# Side-chain swaps in a minibinder for ferrous iron transport protein A

The target, archaeal ferrous iron transport protein A: MMSKGRISGITCFGSSILPLAFLGEGEEAEIEELQGGRGLVRRLSDMGFTPGTRVRVLTSNPPGPMLLSVRNTRIALGRGVAMKILVNGGAGKRR

The starting 92-residue minibinder: SDRERRRAIRRVVEAINRYLRAIASGPMEVIFDPDDPDESPEALEEDLIAALKMIVRFFEEQGEEEAARRLAVALAALEEEGFENPELFAPQ

Predicted starting complex, target first:
Amino acid sequence: MMSKGRISGITCFGSSILPLAFLGEGEEAEIEELQGGRGLVRRLSDMGFTPGTRVRVLTSNPPGPMLLSVRNTRIALGRGVAMKILVNGGAGKRR
Amino acid sequence: SDRERRRAIRRVVEAINRYLRAIASGPMEVIFDPDDPDESPEALEEDLIAALKMIVRFFEEQGEEEAARRLAVALAALEEEGFENPELFAPQ
């Protein structure tokens, strides 16, 4: 069965590609694509946000920056940046 | 009701404490969008500080002095040391 991507408010079976900003505390996902200008993409890539790299959300509860871990580096992201990082968050994985 | 209000406040305090513990638990890099003229590391930190100050004021207005005091102490430490301070987050 071919998986479908997640659409606003609709959950599809299988793998979903969604903005990193939509992940909750403790969830893990794999970087799929970086959206943004050349400067942002370069900055993110330098910090290890490259396709295939796993990220873990440490917390996202305050209206402040989203906190996460990439390659054992702790990172604070503005929410606008987290909207431009697409991840593939498979179901059932330890978060 | 007062019981419902107290439970809601407790949940907010616990969530903020988890967030602050995550900030304080080790080195942190800050990433902002360099192509967004309104975003910078300073602006991101200022937005966080402003949000926390609003929450402290909310607790004070609700008479939750212990919650306000605990968060104000943590907020003061954040303002002094920042989460971009390399020496604060560097391994020792």
């Amino acid at each position: 069965m071919m998986s479908k991507g997640r659409i606003s408010g609709i959950t599809c079976f299988g793998s979903s590609i969604l903005p990193l900003a939509f992940l909750g505390e403790g969830e893990e996902a794999e970087i799929e694509e970086l959206q943004g200008g050349r400067g942002l993409v370069r900055r993110l890539s330098d910090m290890g946000f490259t396709p295939g790299t796993r990220v873990r959300v440490l917390t996202s509860n305050p209206p402040g920056p989203m906190l996460l871990s990439v390659r054992n580096t702790r990172i604070a992201l503005g929410r606008g940046v987290a909207m431009k990082i697409l991840v593939n968050g498979g179901a059932g994985k330890r978060r | 009701s007062d019981r419902e209000r107290r439970r809601a406040i407790r949940r907010v305090v616990e969530a903020i404490n988890r967030y602050l513990r995550a900030i304080a638990s080790g080195p942190m890099e800050v990433i902002f969008d360099p192509d967004d003229p309104d975003e910078s590391p300073e602006a991101l930190e200022e937005d966080l500080i402003a949000a926390l100050k609003m929450i402290v004021r909310f607790f004070e207005e609700q008479g939750e002095e212990e919650a306000a005091r605990r968060l104000a102490v943590a907020l003061a430490a954040l303002e002094e040391e920042g989460f971009e301070n390399p020496e604060l987050f560097a391994p020792q």

The target site includes a strand from Thr73 to Leu77, a helix bearing Leu40, Arg43, Leu44 and Met47, and a patch around Pro65 and Leu67. All structures and binding effects here are computed, not measured.

Each mutant is made from, and compared with, the current lead. Residues belong to the binder unless assigned to the target.

## Arg11 to Asn, Met28 to Ser

With asparagine in place of Arg11 and serine in place of Met28, is binding tightened or loosened? Loosened, the prediction suggests. These positions lie in the first helix and the strand, respectively, but neither design docks reliably enough to show why.

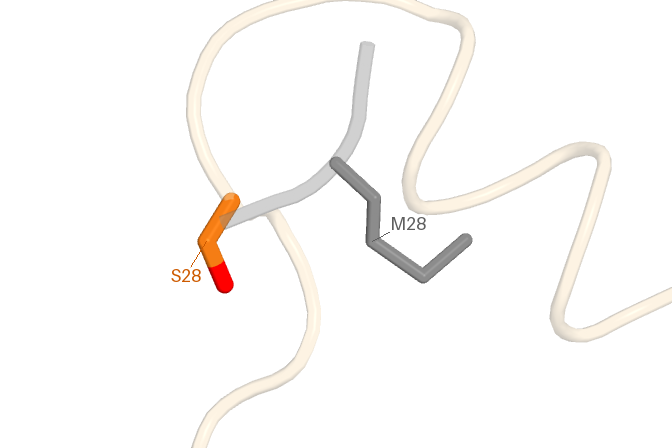
Serine in place of Met28, with the old binder overlaid on the new pose: old side chain gray, new orange, and no target residues (otherwise blue) in range. Only one of the repeated predictions is pictured each time, with dashes for its possible hydrogen bonds; the description keeps to bonds found in a majority of the models.

## Tyr19 to Leu

What effect does leucine in place of Tyr19 have? An unfavourable one: predicted binding suffers. The first helix loses an aromatic ring, though its contacts are uncertain before and after.

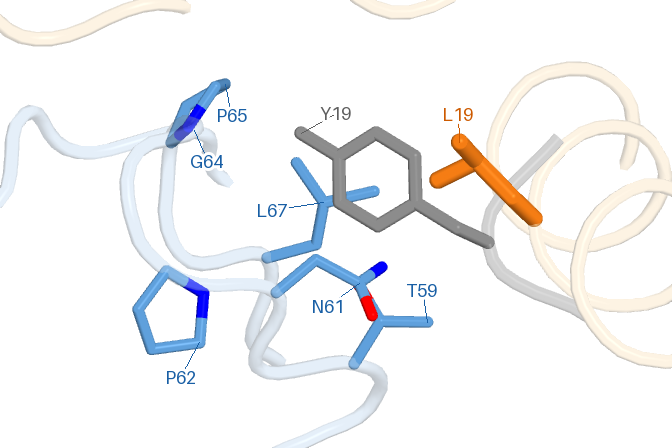
Leucine in place of Tyr19, near target Thr59, Pro62 and Pro65.

## Tyr19 and Met28 to Phe

Is binding impaired by phenylalanine in place of both Tyr19 and Met28? Yes, as modelled. With docking still unsettled, neither swap can be singled out.

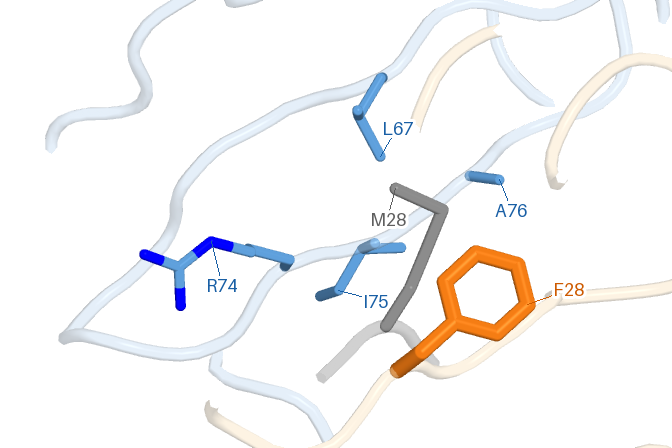
Phenylalanine in place of Met28, near target Leu67 and Arg74.

## Ala43 to Glu, Phe59 to Leu

Do glutamate in place of Ala43 and leucine in place of Phe59 cost us anything? No, predicted binding gains, and this mutant becomes the current lead. A credible pose emerges, yet neither second-helix residue consistently touches the target, so the benefit may be indirect.

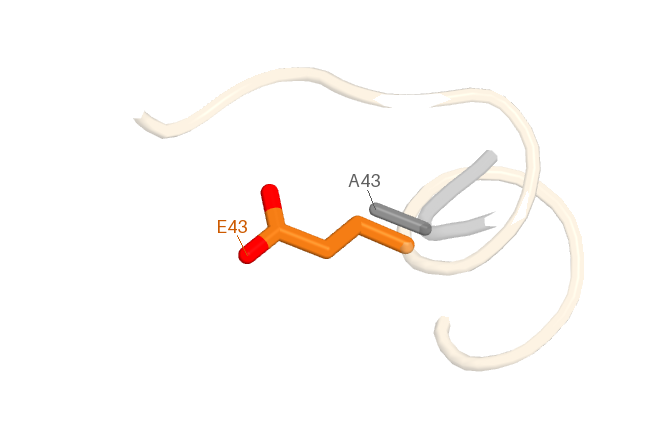
Glutamate in place of Ala43, with no target residue nearby.

## Asp47 to Pro

Does proline in place of Asp47 tighten or loosen binding? Modelled binding loosens. The aspartate has no lasting contact, and proline only grazes target Pro63. Tyr19 leaves target Pro62, while Ile31's backbone hydrogen bond and Leu44's packing with target Gly78 disappear. Proline may distort the second helix.

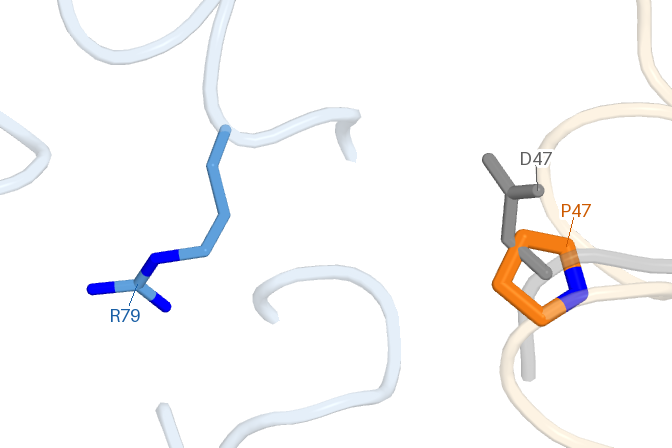
Proline in place of Asp47, near target Arg79.

## Ala8 to Glu

How does glutamate in place of Ala8 affect binding? Predicted binding is essentially unaltered. Neither residue engages the target from this first-helix position, and alanine stays.

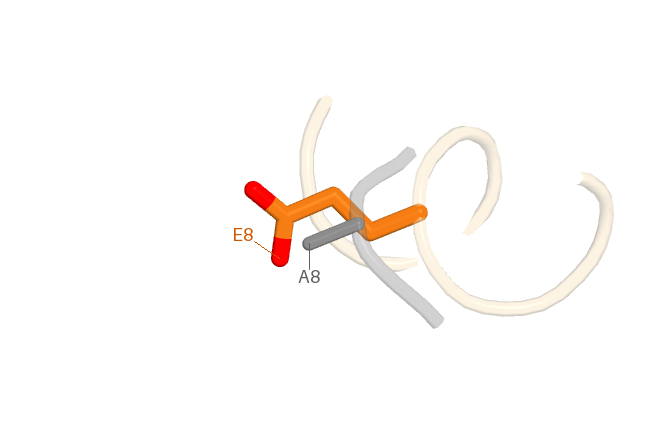
Glutamate in place of Ala8, with no target residue nearby.

## Leu52 to Arg

Is binding impaired by arginine in place of Leu52? Yes, severely, in the prediction. Leucine lightly touches target Pro63, whereas the mutant has no reliable pose. A charge here may disrupt the second helix's packing within the binder.

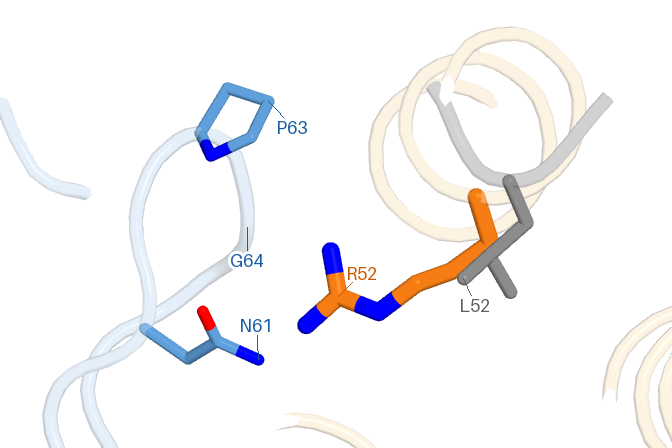
Arginine in place of Leu52, near target Asn61, Pro63 and Gly64.

## Val30 to Arg

Does arginine in place of Val30 cost us anything? Yes, much of the predicted binding is lost. Valine skims target Ala76; with arginine, docking becomes uncertain. Valine suits strands, and a long, charged replacement may not fit this one.

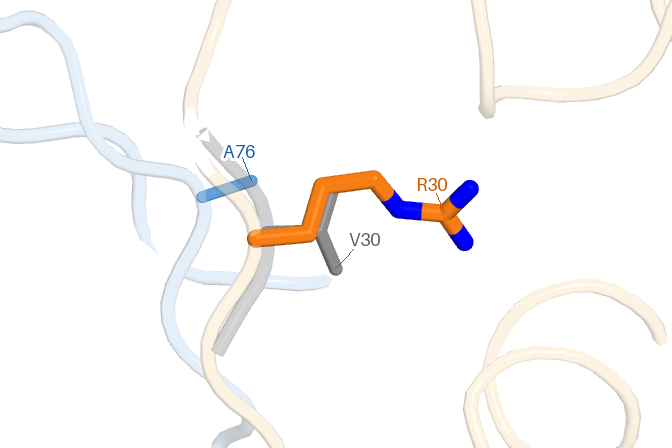
Arginine in place of Val30, beside target Ala76.

## Arg11 to Asp, Phe58 to Tyr

With aspartate in place of Arg11 and tyrosine in place of Phe58, is binding tighter or looser? Looser, as computed. Neither helical position holds a target contact before or after, leaving the loss unexplained.

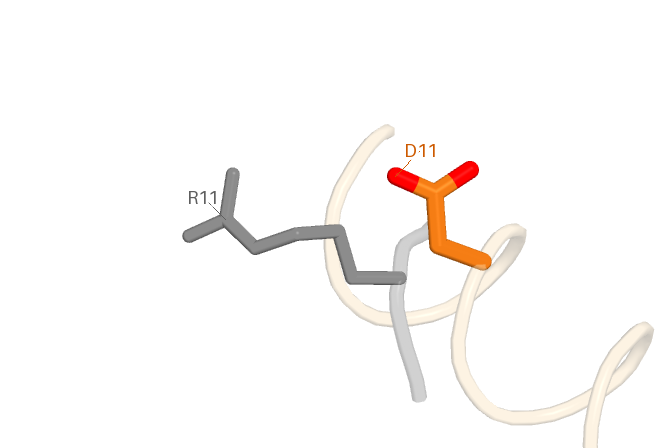
Aspartate in place of Arg11, with no target residue nearby.

## Phe32 to Tyr, Leu48 to Ala

What follows from tyrosine in place of Phe32 and alanine in place of Leu48? Predicted binding suffers. Either ring at loop position 32 brushes target Leu40, Arg43 and Val81. In the second helix, Leu48 rests against target Pro63 and Gly64, while alanine meets target Pro65 instead. Asp35 also leaves target Gly37. Reduced hydrophobic bulk may matter, but neither swap is tested alone.

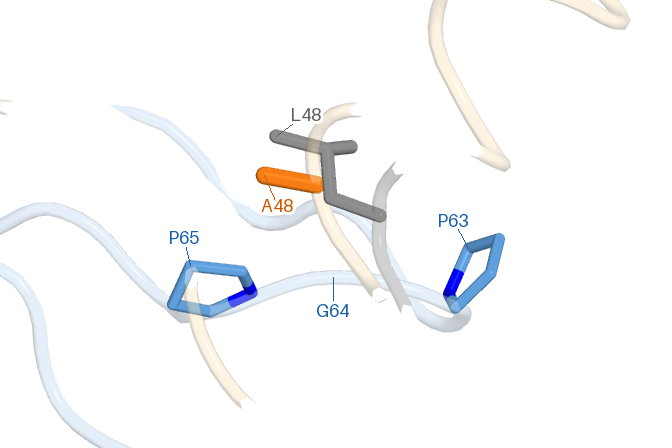
Alanine in place of Leu48, near target Pro63, Gly64 and Pro65.

## Gly26 to Ile

Is binding impaired by isoleucine in place of Gly26? Not at all; predicted binding is greatly enhanced, making this the current lead. Both loop residues only graze target Arg74, but the pose shifts. Pro27 gains a backbone hydrogen bond to target Arg74, Glu29 forms a salt bridge with target Arg43, and Phe32 settles against target Gly78.

In exchange, Arg18 loses its salt bridge to target Glu25, and Tyr19 leaves target Thr59 and Pro62. Replacing flexible glycine may steady the loop and align the following strand with the target's.

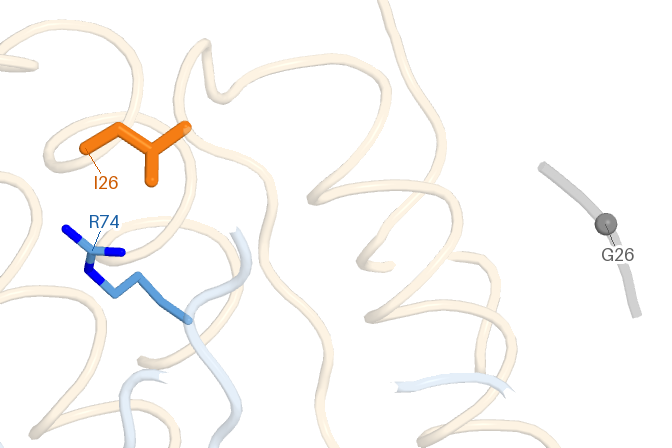
Isoleucine in place of Gly26, near target Arg74, with the old binder overlaid on the new pose.

## Asp36 and Asp47 to Tyr

Does tyrosine in place of both Asp36 and Asp47 carry a cost? Yes, modelled binding weakens. Loop position 36 trades a salt bridge with target Lys84 for contact with target Gly80. Position 47 spreads from target Pro65 onto target Pro63 and Gly64, but loses its hydrogen bond to target Arg79's backbone. Ile31 gains target Val81, and Asp33 leaves target Leu40. The lost salt bridge is a plausible, unproven cause.

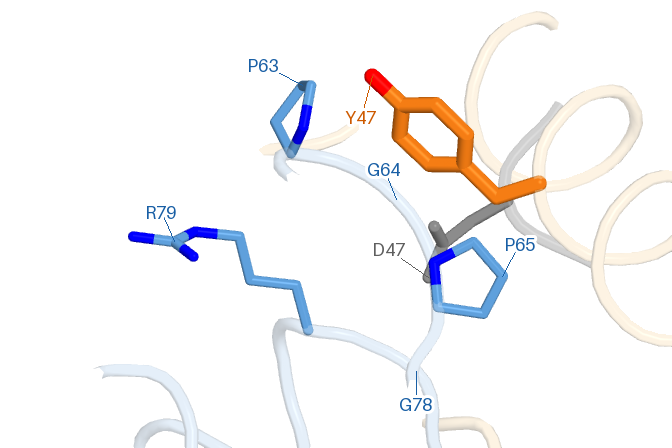
Tyrosine in place of Asp47, near target Pro63, Pro65 and Arg79.

## Glu39 to Leu

With leucine in place of Glu39, is binding tightened or loosened? Seemingly neither, in the prediction. This loop glutamate skims target Arg79 and Gly80, and leucine only the latter, so little appears to be at stake.

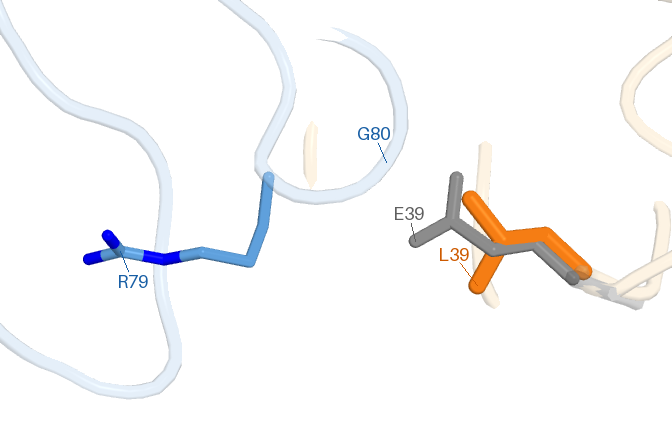
Leucine in place of Glu39, near target Arg79 and Gly80.

## Met28 to Trp

What is the effect of tryptophan in place of Met28? Neutral: computed binding hardly changes. The ring keeps methionine's contact with target Arg74 and adds target Leu67. Ile26 also presses against target Arg74, and Phe58 against target Leu58, without evident benefit. Methionine stays.

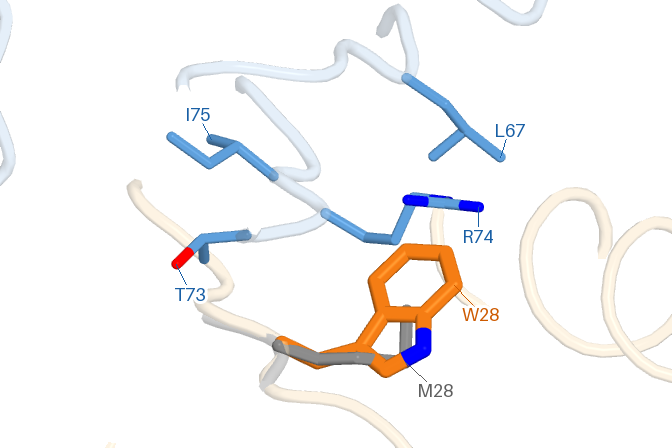
Tryptophan in place of Met28, near target Leu67 and Arg74.

## Phe58 to Ala

Is binding impaired by alanine in place of Phe58? No, it is predicted to be preserved. In the current lead, the ring lies against target Leu67 and Arg74; alanine scarcely reaches the former. Met54 loses target Leu67, and Asp47 its bond to target Arg79, while Gln62 meets target Arg74, perhaps compensating.

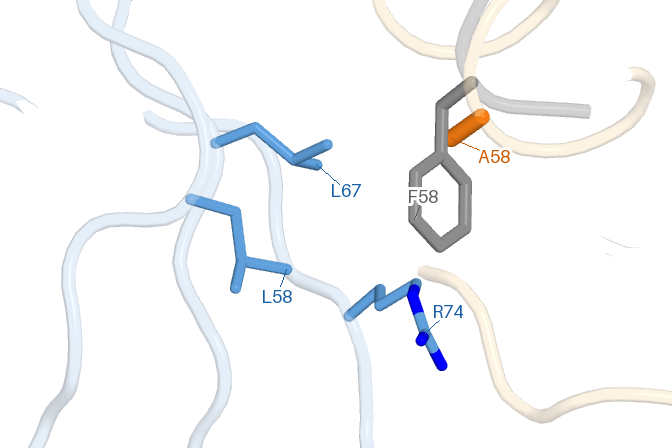
Alanine in place of Phe58, near target Leu58, Leu67 and Arg74.

## Ile31 and Asp33 to Asn

Does asparagine in place of both Ile31 and Asp33 cost us anything? Yes, predicted binding falls sharply. From the strand, Ile31 nestles among target Leu44, Met47, Ile75 and Leu77, making backbone hydrogen bonds to target Ala76 and Gly78. Asparagine retains only target Met47, Leu77 and Ala76. Loop position 33 moves from target Leu40 to target Arg43.

The Glu29 and Asp36 salt bridges and Asp47's hydrogen bond vanish, despite new packing by Ile26, Val30 and Phe58. A polar amide probably suits the hydrophobic pocket poorly, although either swap could contribute.

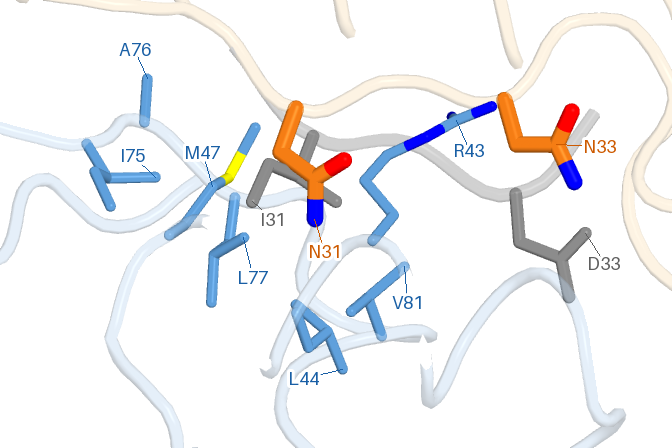
Asparagine in place of Ile31 and Asp33, near target Arg43, Leu44, Met47, Ile75 and Leu77.

## Asp47 to Ala

Does alanine in place of Asp47 tighten or loosen binding? Neither appreciably, as modelled. Contact with target Pro65 fades and the hydrogen bond to target Arg79 goes, suggesting that this bond is dispensable.

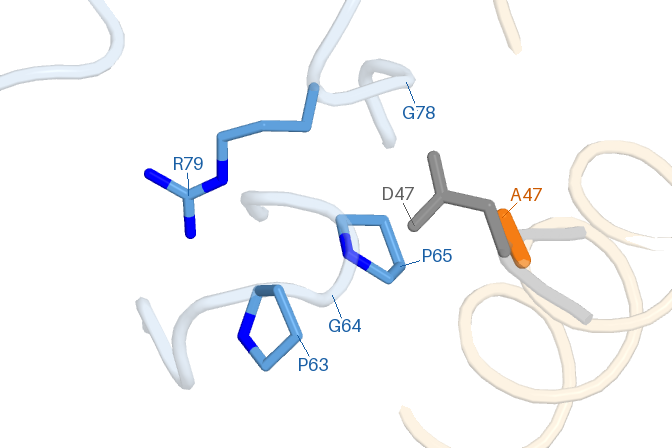
Alanine in place of Asp47, near target Pro65 and Arg79.

## Asp47 to Glu, Phe58 to Trp

How do glutamate in place of Asp47 and tryptophan in place of Phe58 affect binding? Predicted binding is about the same, so the current lead stands. Glutamate keeps aspartate's contacts and adds packing against target Gly64, Gly78 and Arg79. Tryptophan keeps target Leu67 and Arg74 and adds target Leu58. The broader contact brings no clear gain.

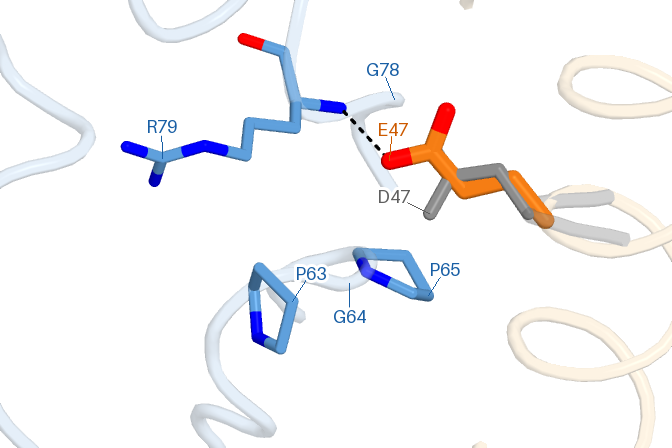
Glutamate in place of Asp47, near target Gly64, Pro65, Gly78 and Arg79.

## What this target wants

The best design overall: SDRERRRAIRRVVEAINRYLRAIASIPMEVIFDPDDPDESPEELEEDLIAALKMIVRFLEEQGEEEAARRLAVALAALEEEGFENPELFAPQ

It carries isoleucine in place of Gly26, glutamate in place of Ala43 and leucine in place of Phe59. It docks convincingly and is predicted to bind far better than the start.

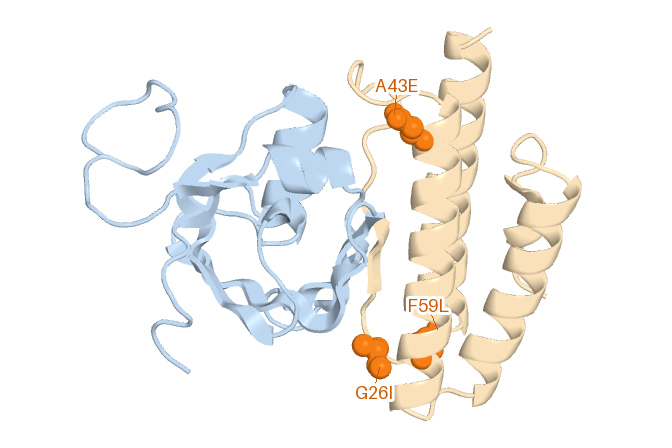
The final complex, target pale blue and binder pale orange, with swapped side chains as orange spheres.

The predictions favour a binder strand paired with the target's, through backbone hydrogen bonds from Pro27, Glu29 and Ile31 to target Arg74, Ala76 and Gly78. They prefer isoleucine to glycine at position 26, just before that strand. The favoured interface has a hydrophobic side chain at 31 in the target's pocket, acidic residues at 29 and 36 facing target Arg43 and Lys84, and nonpolar Ala50, Ala51, Met54 and Ile55 covering target Pro65, Leu67 and Ala76.

They disfavour arginine at 30 or 52, proline at 47, paired asparagines at 31 and 33, and paired tyrosines at 36 and 47. In the final pose, positions 28, 39, 47 and 58 tolerate some change, but extra contact there does not by itself improve predicted binding.